The target is mandelate racemase.

Target sequence: MTIVRVDTATTALPLPEPLHLGAMTVTHREYSAVQVTADDGTIGVAYCLSREAPMAEIVERLVAPHAIGADADDPAAAWERMLRGSAIVGRVGLVRRAIGLVDIALWDIAARRAGVPLWTLLGTGEGPRDAMLVAAYPSPNRTPREVADEVLGQAAGWSQVKISRIPDPAYMRDLIAMLNAELPAKTGLVVDAGFGWNDADAALAEIAQWGDPRLAWLEDPLLPEDAEGVARIRRGCGLAVAVGDEVTDPAVLKALVDVGGVDALRLDVVAIGGVTPARELIAWAAERGVPLSGHVYPEVTAHLGIQVETFARGINPYDPAPSFIKGGPRFSGGVTPGGAPGLGFALDSTVFRFERN

Starting binder sequence: MSERERRHEERRRAIERLREKYPPSDPEQFDRLARFAVKNDTFFELFVAAFASGDEELVEAFRKGGGPEGARLLERARRA

Predicted complex (target, then binder):
């Protein structure tokens, strides 16, 4: 059984309301998807948050030619073909994300052909998975009280809720204090800094102004390649630290662990290059006692057996499942991937229109 | 024949012997899982351990994706 076809599509989906991120206003989220076909007619699918990157074109030109002709029951061998075939311009970055998009679809095919859900092939168990909600992005146009009320209105049923940092220490102090006092005792607070500090000294000086923050973790304080700087922040602020949301190079994540820079790794299954390298990294981290938390893609991440992340309706087109899928995991007291073969979902054909050419 | 292809052929023969010695209750499911097991080292070990056990409870635990039961299943396979 061989792969015979790779189709791509890109669409932009509106948010219910404009999302204000400092000087930027986001009204839509862009997604790219693949539909991969084996010669027995089995179809696997995957999607990514493309953020205006030319993901469909990268898949078509640089990755798909190396997936076609691959063994439908051996995604790891197909992954190697895609990596090697694109190595001159790829290995990391957008090409690695494109490999990831195709690899997820190949694992979907392999699991569908095996007649089991993907988590069976991966050996990760039926769930449920622990889950976090990205609940709100603060902005200067809203008070800490308004943001806290938005988070609290959505907190029930989540083990963690996430807010983003803004560069206003008094605002963050007040918001964190409200949430620390008012969130359910079992619900952790995550603050995502989005690489917002230039160095550890700047991060530590600002965090010192947050009062007495109680966080499940501080996320992505610096660019992840500065593993020593991340480690310095962790030791200096006394908060747990997690890093990895957009990392495409596994060596960067391993360096963070090796220097004692993190309490957890964040793992984006598309960015890291697909299920194939994700399962290796999960095993590597488990041997070292480092937990992983998924970035985006709750319906794929649930099969990997790690913490799942999803989004409030105003941040991505989710509630809490993506609006553009049919089927997928159940969100009830955690995230259960379910017993359907493969990834257990289909892409909405009215949203993703695959063209043959 | 490459080393990879030789390993896959050895596994096909081992799975054929497993099927003969421990006939599965659902032969079609067995054969679907076997195609993947031929090509995946870890899954092959768990697949063989589950179906050689003769224990439908362990086969069902394997179908549910292992987790703590997968680790116990692998441990039993190593003792046998």
């Amino acid at each position: 059984m061989t792969i015979v076809r790779v189709d791509t599509a890109t669409t932009a989906l509106p948010l219910p309301e404009p999302l204000h991120l400092g000087a930027m206003t986001v009204t839509h989220r862009e997604y790219s998807a693949v539909q991969v076909t084996a010669d027995d007619g089995t179809i696997g699918v995957a999607y990514c948050l493309s953020r205006e990157a030319p993901m469909a074109e990268i898949v078509e030109r640089l990755v798909a030619p190396h997936a076609i002709g691959a063994d439908a029951d051996d995604p790891a061998a197909a992954w190697e073909r895609m990596l090697r075939g694109s190595a001159i311009v790829g290995r990391v970055g957008l090409v690695r994300r494109a490999i990831g998009l195709v690899d997820i679809a190949l694992w979907d095919i392999a699991a569908r052909r095996a007649g089991v859900p993907l988590w069976t092939l991966l050996g990760t168990g039926e769930g449920p998975r622990d889950a976090m909600l990205v609940a709100a992005y603060p902005s200067p146009n809203r008070t800490p009280r308004e943001v806290a009320d938005e988070v609290l209105g959505q907190a029930a049923g989540w083990s963690q809720v996430k807010i983003s940092r803004i560069p206003d220490p008094a605002y963050m102090r007040d918001l964190i204090a409200m949430l620390n006092a008012e969130l359910p005792a079992k619900t952790g607070l995550v603050v995502d800094a989005g690489f917002g500090w230039n160095d550890a000294d700047a991060a530590l000086a600002e965090i010192a102004q947050w009062g007495d923050p109680r966080l499940a973790w501080l996320e992505d304080p610096l660019l992840p390649e500065d593993a020593e700087g991340v480690a310095r922040i962790r030791r200096g602020c006394g908060l747990a630290v997690a890093v990895g949301d957009e990392v495409t190079d596994p060596a960067v994540l391993k360096a963070l662990v090796d220097v004692g820079g993190v309490d957890a790794l964040r793992l984006d299954v598309v960015a890291i290059g697909g299920v194939t390298p994700a399962r290796e990294l999960i095993a590597w981290a488990a041997e070292r006692g480092v937990p992983l938390s998924g970035h985006v893609y709750p319906e794929v991440t649930a099969h990997l057996g790690i913490q799942v992340e999803t989004f409030a309706r105003g941040i991505n087109p989710y509630d809490p499942a993506p609006s553009f899928i049919k089927g997928g995991p159940r969100f009830s007291g955690g995230v259960t991937p379910g017993g359907a073969p493969g990834l257990g979902f289909a892409l909405d054909s009215t949203v993703f229109r695959f063209e043959r050419n | 024949m490459s080393e990879r292809e030789r390993r896959h052929e050895e596994r096909r023969r081992a799975i054929e012997r497993l099927r003969e010695k421990y006939p599965p209750s659902d032969p079609e499911q067995f054969d679907r899982l076997a195609r993947f097991a031929v090509k995946n080292d870890t899954f092959f070990e768990l697949f063989v351990a589950a179906f050689a056990s003769g224990d439908e409870e362990l086969v069902e635990a394997f179908r549910k994706g292992g987790g703590p039961e997968g680790a116990r299943l692998l441990e039993r396979a190593r003792r046998a």

All structures and binding effects here are predictions from computer models, not measurements.

## Candidate 1: L58->V

L58 sits in the binder's fourth helix and has no lasting contact with the target. Shortening it to valine increases the predicted affinity. V58 does not reach the target either, so the contacts offer no explanation, though the smaller side chain may change how the binder's helices settle together. This candidate replaces the starting design as the reference, the best design so far.

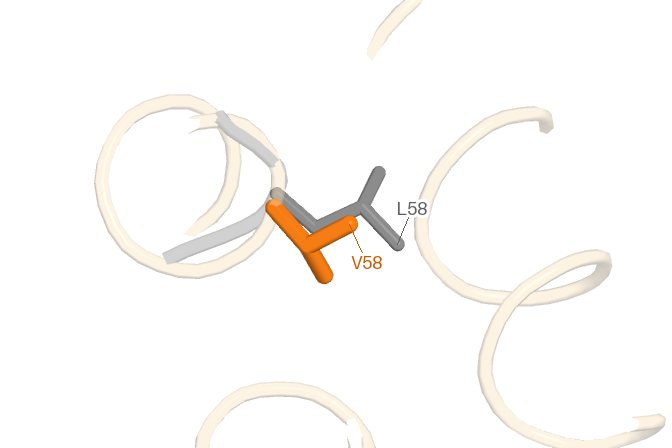
L58->V, with the old side chain in gray and the new one in orange; target residues, blue in these close-ups, are too distant to appear here. Here and below, any dashes link polar atoms that lie close in one sampled model; the text goes by what most predictions agree on, which may be fewer bonds.

## Candidate 2: F36->K and F43->L

The binder's F36, in helix 2, rests against the target's W107 and L121, while F43, in helix 3, also leans on L121. The predicted effect of mutating both is a large reduction in binding, and the reference stands. The model no longer places the binder with any confidence. Trading two aromatic rings for a charge and a smaller side chain probably strips the cover from a hydrophobic patch, but the two effects cannot be separated.

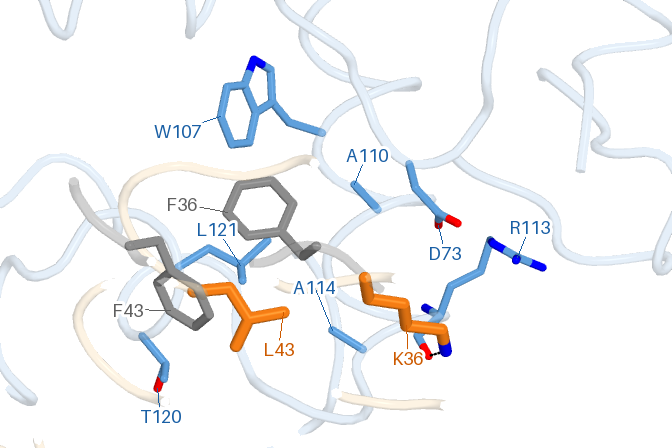
F36->K and F43->L, with target residues including W107, A110 and L121.

## Candidate 3: L33->I

In helix 2, the binder's L33 lies against the target's V116. Compared with the reference, isoleucine here produces looser predicted binding and is dropped. I33 still touches V116, so no lost contact accounts for the result. Isoleucine branches closer to the backbone than leucine does, which may suit the helix or the fit less well.

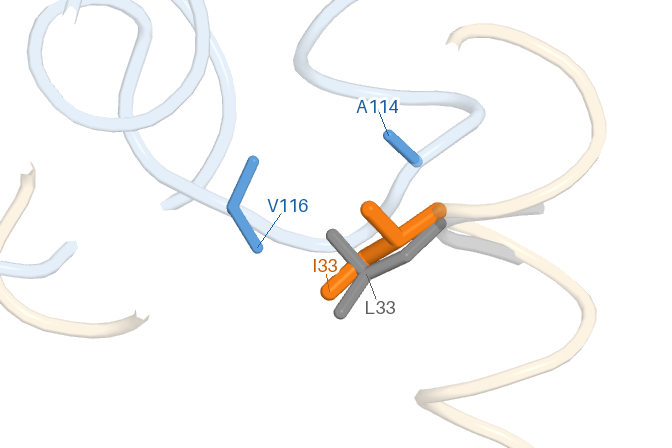
L33->I beside the target's A114 and V116.

## Candidate 4: G65->Q

G65, in a binder loop, makes backbone-to-backbone hydrogen bonds with the target's T124 and G125. Changing it to glutamine decreases the modelled affinity, so glycine stays. Q65 keeps the bond with G125 and adds one to the target's E126, but loses T124. Glycine allows backbone shapes that other residues resist, and this close pairing of loops may depend on that freedom.

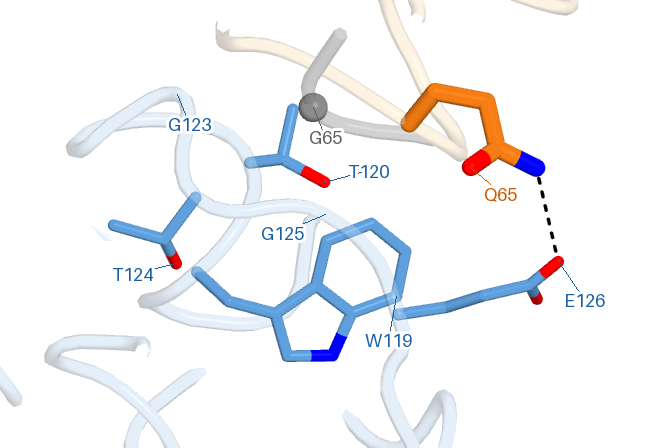
G65->Q and the target stretch that includes T124, G125 and E126.

## Candidate 5: R4->H and R35->Y

The binder's R4, in helix 1, forms a salt bridge with the target's D74. R35, in helix 2, hydrogen-bonds to the backbone of the target's R113, despite sitting near its positive charge. Together, the mutations are predicted to reduce binding sharply, and neither is kept. No reliable bound arrangement emerges. Losing the salt bridge, the hydrogen bond or both may outweigh any relief from charge repulsion.

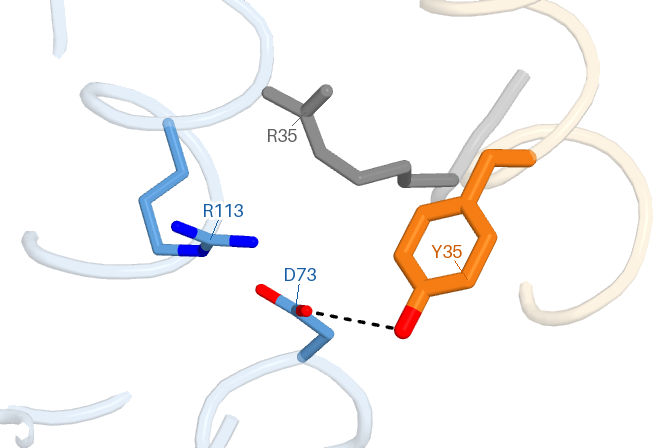
R35->Y, one mutation of the pair, near the target's D73 and R113.

## Candidate 6: F43->Y

This candidate adds a hydroxyl to the binder's F43, the helix 3 ring that contacts the target's L121. It produces looser computed binding than the reference and is set aside. Y43 still meets L121, but the binder's K64 loses its backbone hydrogen bond with the target's E126. The polar group may fit poorly on this greasy surface and nudge the binder out of position.

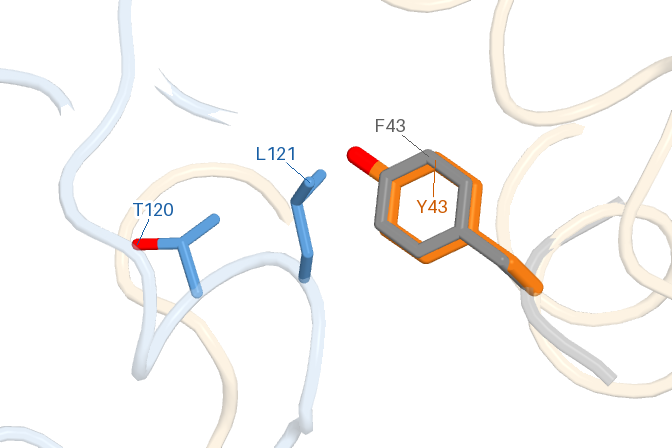
F43->Y next to the target's T120 and L121.

## Candidate 7: R32->D and K39->R

Both positions lie in the binder's second helix. R32 rests on the target's A114, while K39 forms a salt bridge with the target's D71 and lies along D73 and D74. The pair greatly decreases predicted affinity, leaving the reference unchanged. The binder's placement becomes too uncertain to read new contacts. Aspartate may be too short to cover A114, or arginine too bulky for the lysine's site; this candidate cannot tell us which.

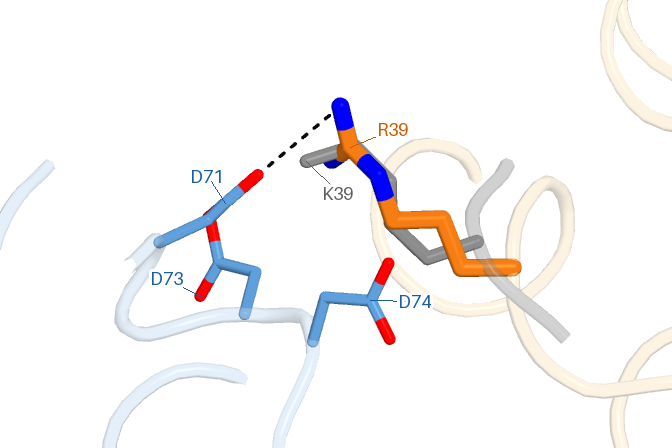
K39->R, one mutation of the pair, with the target's D71, D73 and D74.

## Candidate 8: L46->R and R63->L

The binder's L46, in helix 3, makes no consistent target contact, while R63, in helix 4, hydrogen-bonds through its backbone to the target's T120. The predicted effect of the pair is an improvement, and both mutations enter the reference.

R46 now hydrogen-bonds to the backbone of the target's T120 and L121, and L63 preserves the bond R63 made. The binder's R4 also gains contact with the target's A77. Arginine is well suited to reaching exposed carbonyls near the end of a target helix, which is a plausible source of the gain, but neither mutation is tested alone.

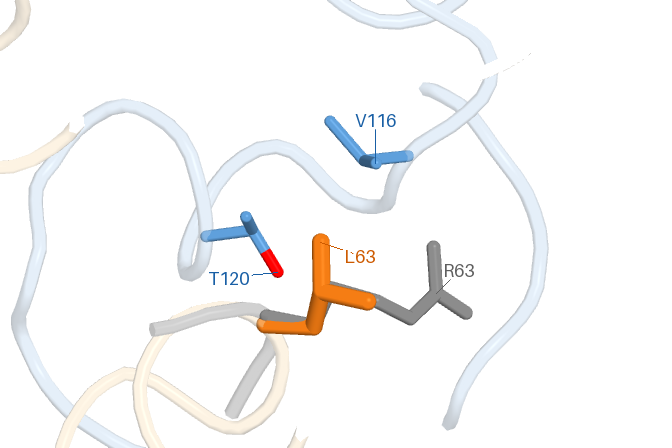
R63->L, one mutation of the pair, near the target's V116 and T120.

## Candidate 9: T42->S

T42, in the binder's third helix, only grazes the target's R279. Serine here produces roughly equivalent predicted binding and is not adopted. S42 hydrogen-bonds to R279, but the binder's R46 now sits near that same positive charge, and its K64 no longer nestles against the target's E126. These changes may cancel out.

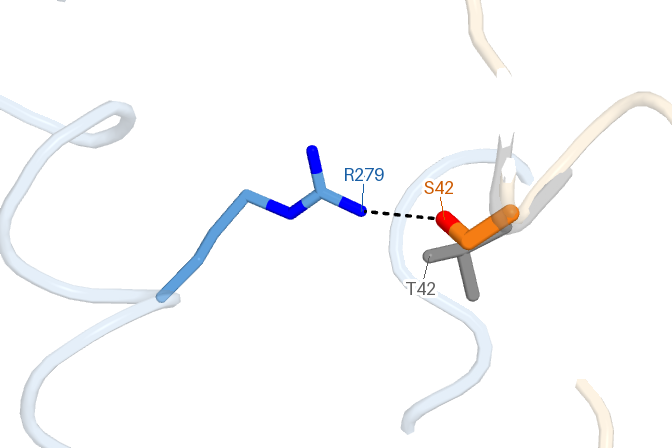
T42->S beside the target's R279.

## Candidate 10: K39->E

The binder's K39 pairs with the target's D71 and rests against D74. Reversing its charge greatly decreases the predicted affinity, so lysine stays. E39 contacts the target's D73 and D74, but puts a negative charge close to D71 and D74, and the binder's R4 loses its contact with the target's A77. Turning attraction into repulsion at this acidic loop is the likely cause.

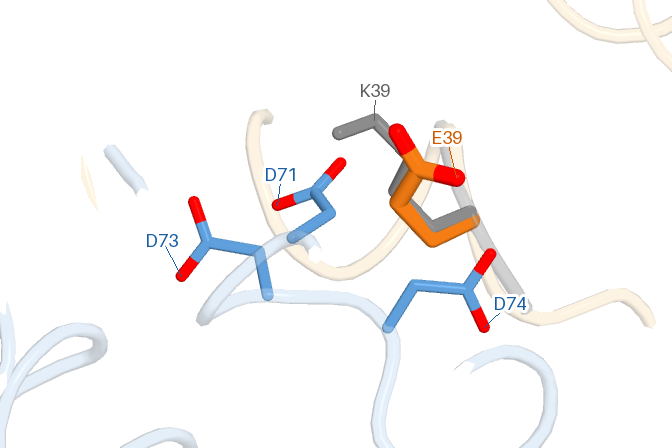
K39->E among the target's D71, D73 and D74.

## Candidate 11: H8->Y

H8, in the binder's first helix, just brushes the target's D74. The computed effect of tyrosine here is a reduction in binding, and the reference holds. Y8 hydrogen-bonds to D74, and the binder's K39 lies more closely against the target's D71. However, the binder's R4 loses both its salt bridge with D74 and its contact with A77. The tyrosine seems to displace a more valuable partner.

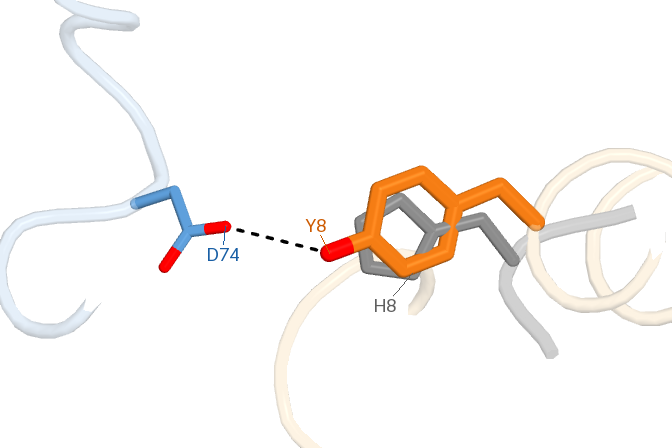
H8->Y next to the target's D74.

## Candidate 12: N40->D

N40 sits in the loop between the binder's second and third helices, in faint contact with the target's W107 and R279. Aspartate here produces tighter predicted binding, making this the new reference. D40 forms a salt bridge with R279. Nearby, the binder's R35 gains contact with the target's D73, and F36 with the target's P75. Aspartate is about the size of asparagine, so it probably adds a complementary charge without crowding its neighbors.

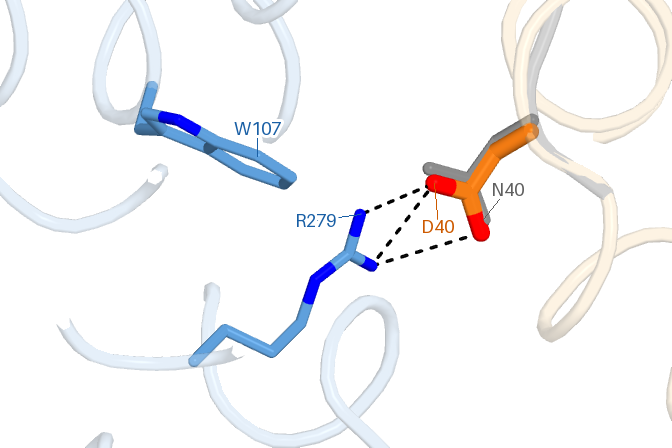
N40->D with the target's W107 and R279.

## Candidate 13: D55->S

D55 lies in a binder loop with no sustained target contact. Changing it to serine leaves the predicted affinity essentially unaltered, and the mutation is not carried forward. S55 also stays clear of the target, so this charge appears to matter little to the interface.

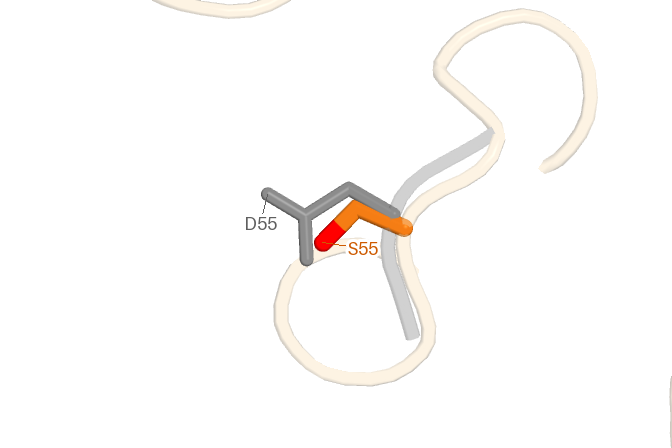
D55->S, with no target residue near enough to be drawn.

## Candidate 14: T42->D and V59->I

In the current reference, neither the binder's T42, in helix 3, nor its V59, in helix 4, holds a regular target contact. The modelled effect of the pair is about neutral, so neither is kept. D42 forms a salt bridge with the target's R279, while I59 remains off the interface. Possibly offsetting the new bridge, the binder's R46 ends up near R279 and its F36 loses contact with the target's P75.

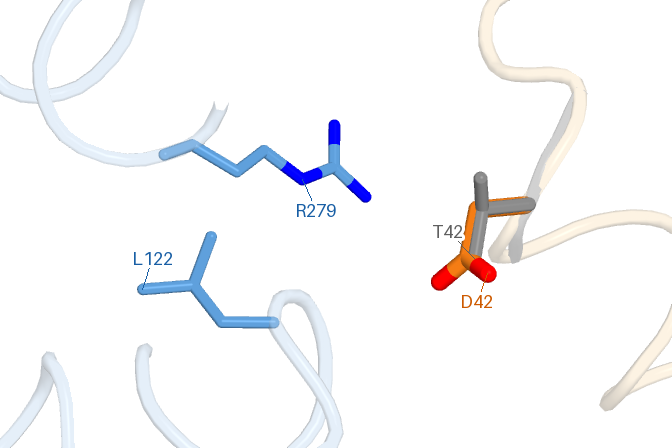
T42->D, one mutation of the pair, near the target's L122 and R279.

## Candidate 15: T42->D

Here the binder's T42, which has no stable target contact, changes to aspartate alone. Predicted binding is about equivalent to the reference, and threonine stays. D42 again bridges to the target's R279, and the binder's F43 gains contact with the target's T120. As with serine at position 42, though, the binder's R46 sits close to R279. That repulsion may cancel the benefit, and D40 already offers R279 a partner.

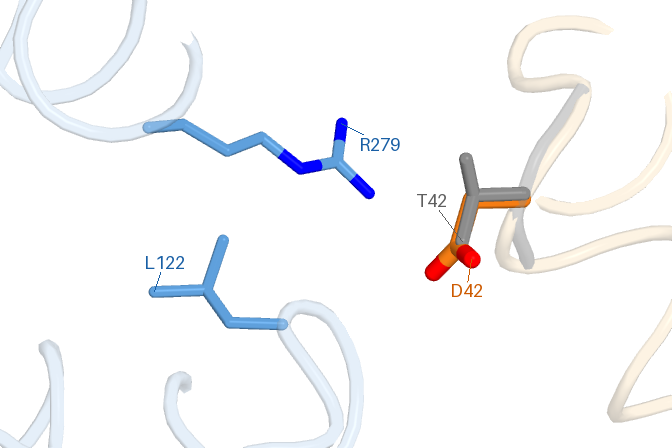
T42->D on its own, with the target's L122 and R279.

## Candidate 16: S25->P

S25 is a binder loop residue that makes no persistent contact with the target. Proline here does not appreciably alter the expected affinity and is left out. P25 gains no target contact, and any stiffening of the loop seems to have little effect on the interface.

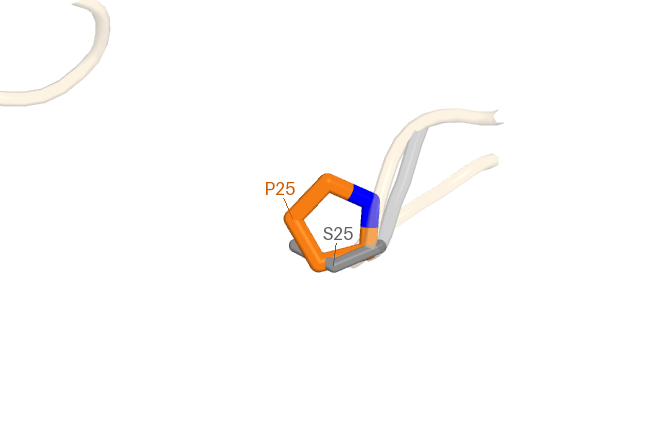
S25->P, with no target residue within drawing range.

## Candidate 17: K64->R

The binder's K64, in helix 4, holds the target's E126 through a salt bridge and a backbone-to-backbone hydrogen bond. The predicted effect of arginine is roughly neutral, so the reference remains. R64 only skims the target's W119, G125 and E126. The contacts do not explain why giving up the bonds costs so little, though exposed polar interactions often add little because water competes for them.

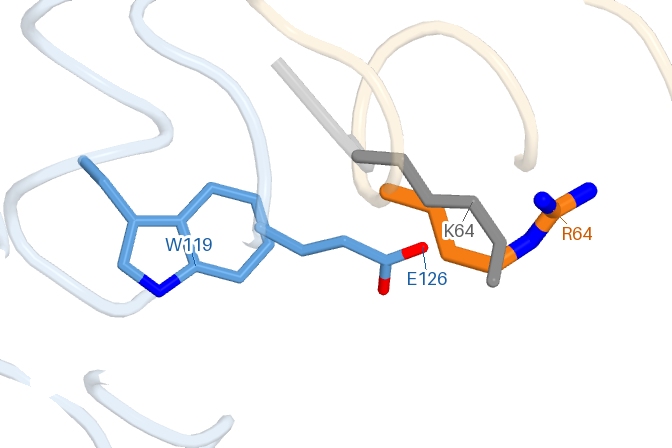
K64->R near the target's W119 and E126.

## What the predictions favor

The best design overall is candidate 12, which carries N40->D, L46->R, L58->V and R63->L and is predicted to bind far better than the starting design, with a confidently modelled interface.

Final binder sequence: MSERERRHEERRRAIERLREKYPPSDPEQFDRLARFAVKDDTFFERFVAAFASGDEEVVEAFLKGGGPEGARLLERARRA

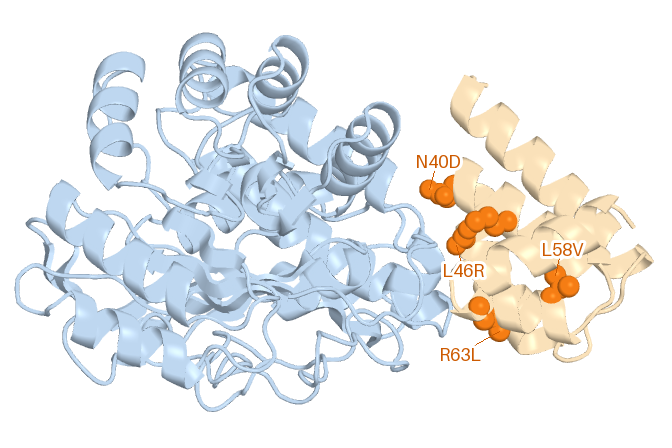
The whole final complex, with the target in pale blue, the binder in pale orange and the side chains that differ from the start as orange spheres.

The predictions favor a hydrophobic center. The binder's F36 covers the target's P75, W107 and L121, its F43 also meets L121, and its L33 lies on the target's V116. Even conservative changes, to tyrosine at 43 or isoleucine at 33, weaken predicted binding.

Around that center, the models favor matched charges. The target's acidic loop takes the binder's K39 at D71 and R4 at D74, while the target's R279 takes a short acidic side chain at binder position 40. Further bonds to R279 from position 42 bring no clear gain.

The target's backbone offers anchors too, with R113 accepting a hydrogen bond from the binder's R35 and T120 from its R46, although neither arginine is tested alone. Glycine is preferred over glutamine at binder position 65, and valine over leucine at 58, away from the interface.

The predictions argue against a negative charge at binder position 39, against replacing both central phenylalanines, and against bulk at position 8 that displaces R4. A new hydrogen bond or salt bridge appears to help only when the interactions around it stay intact.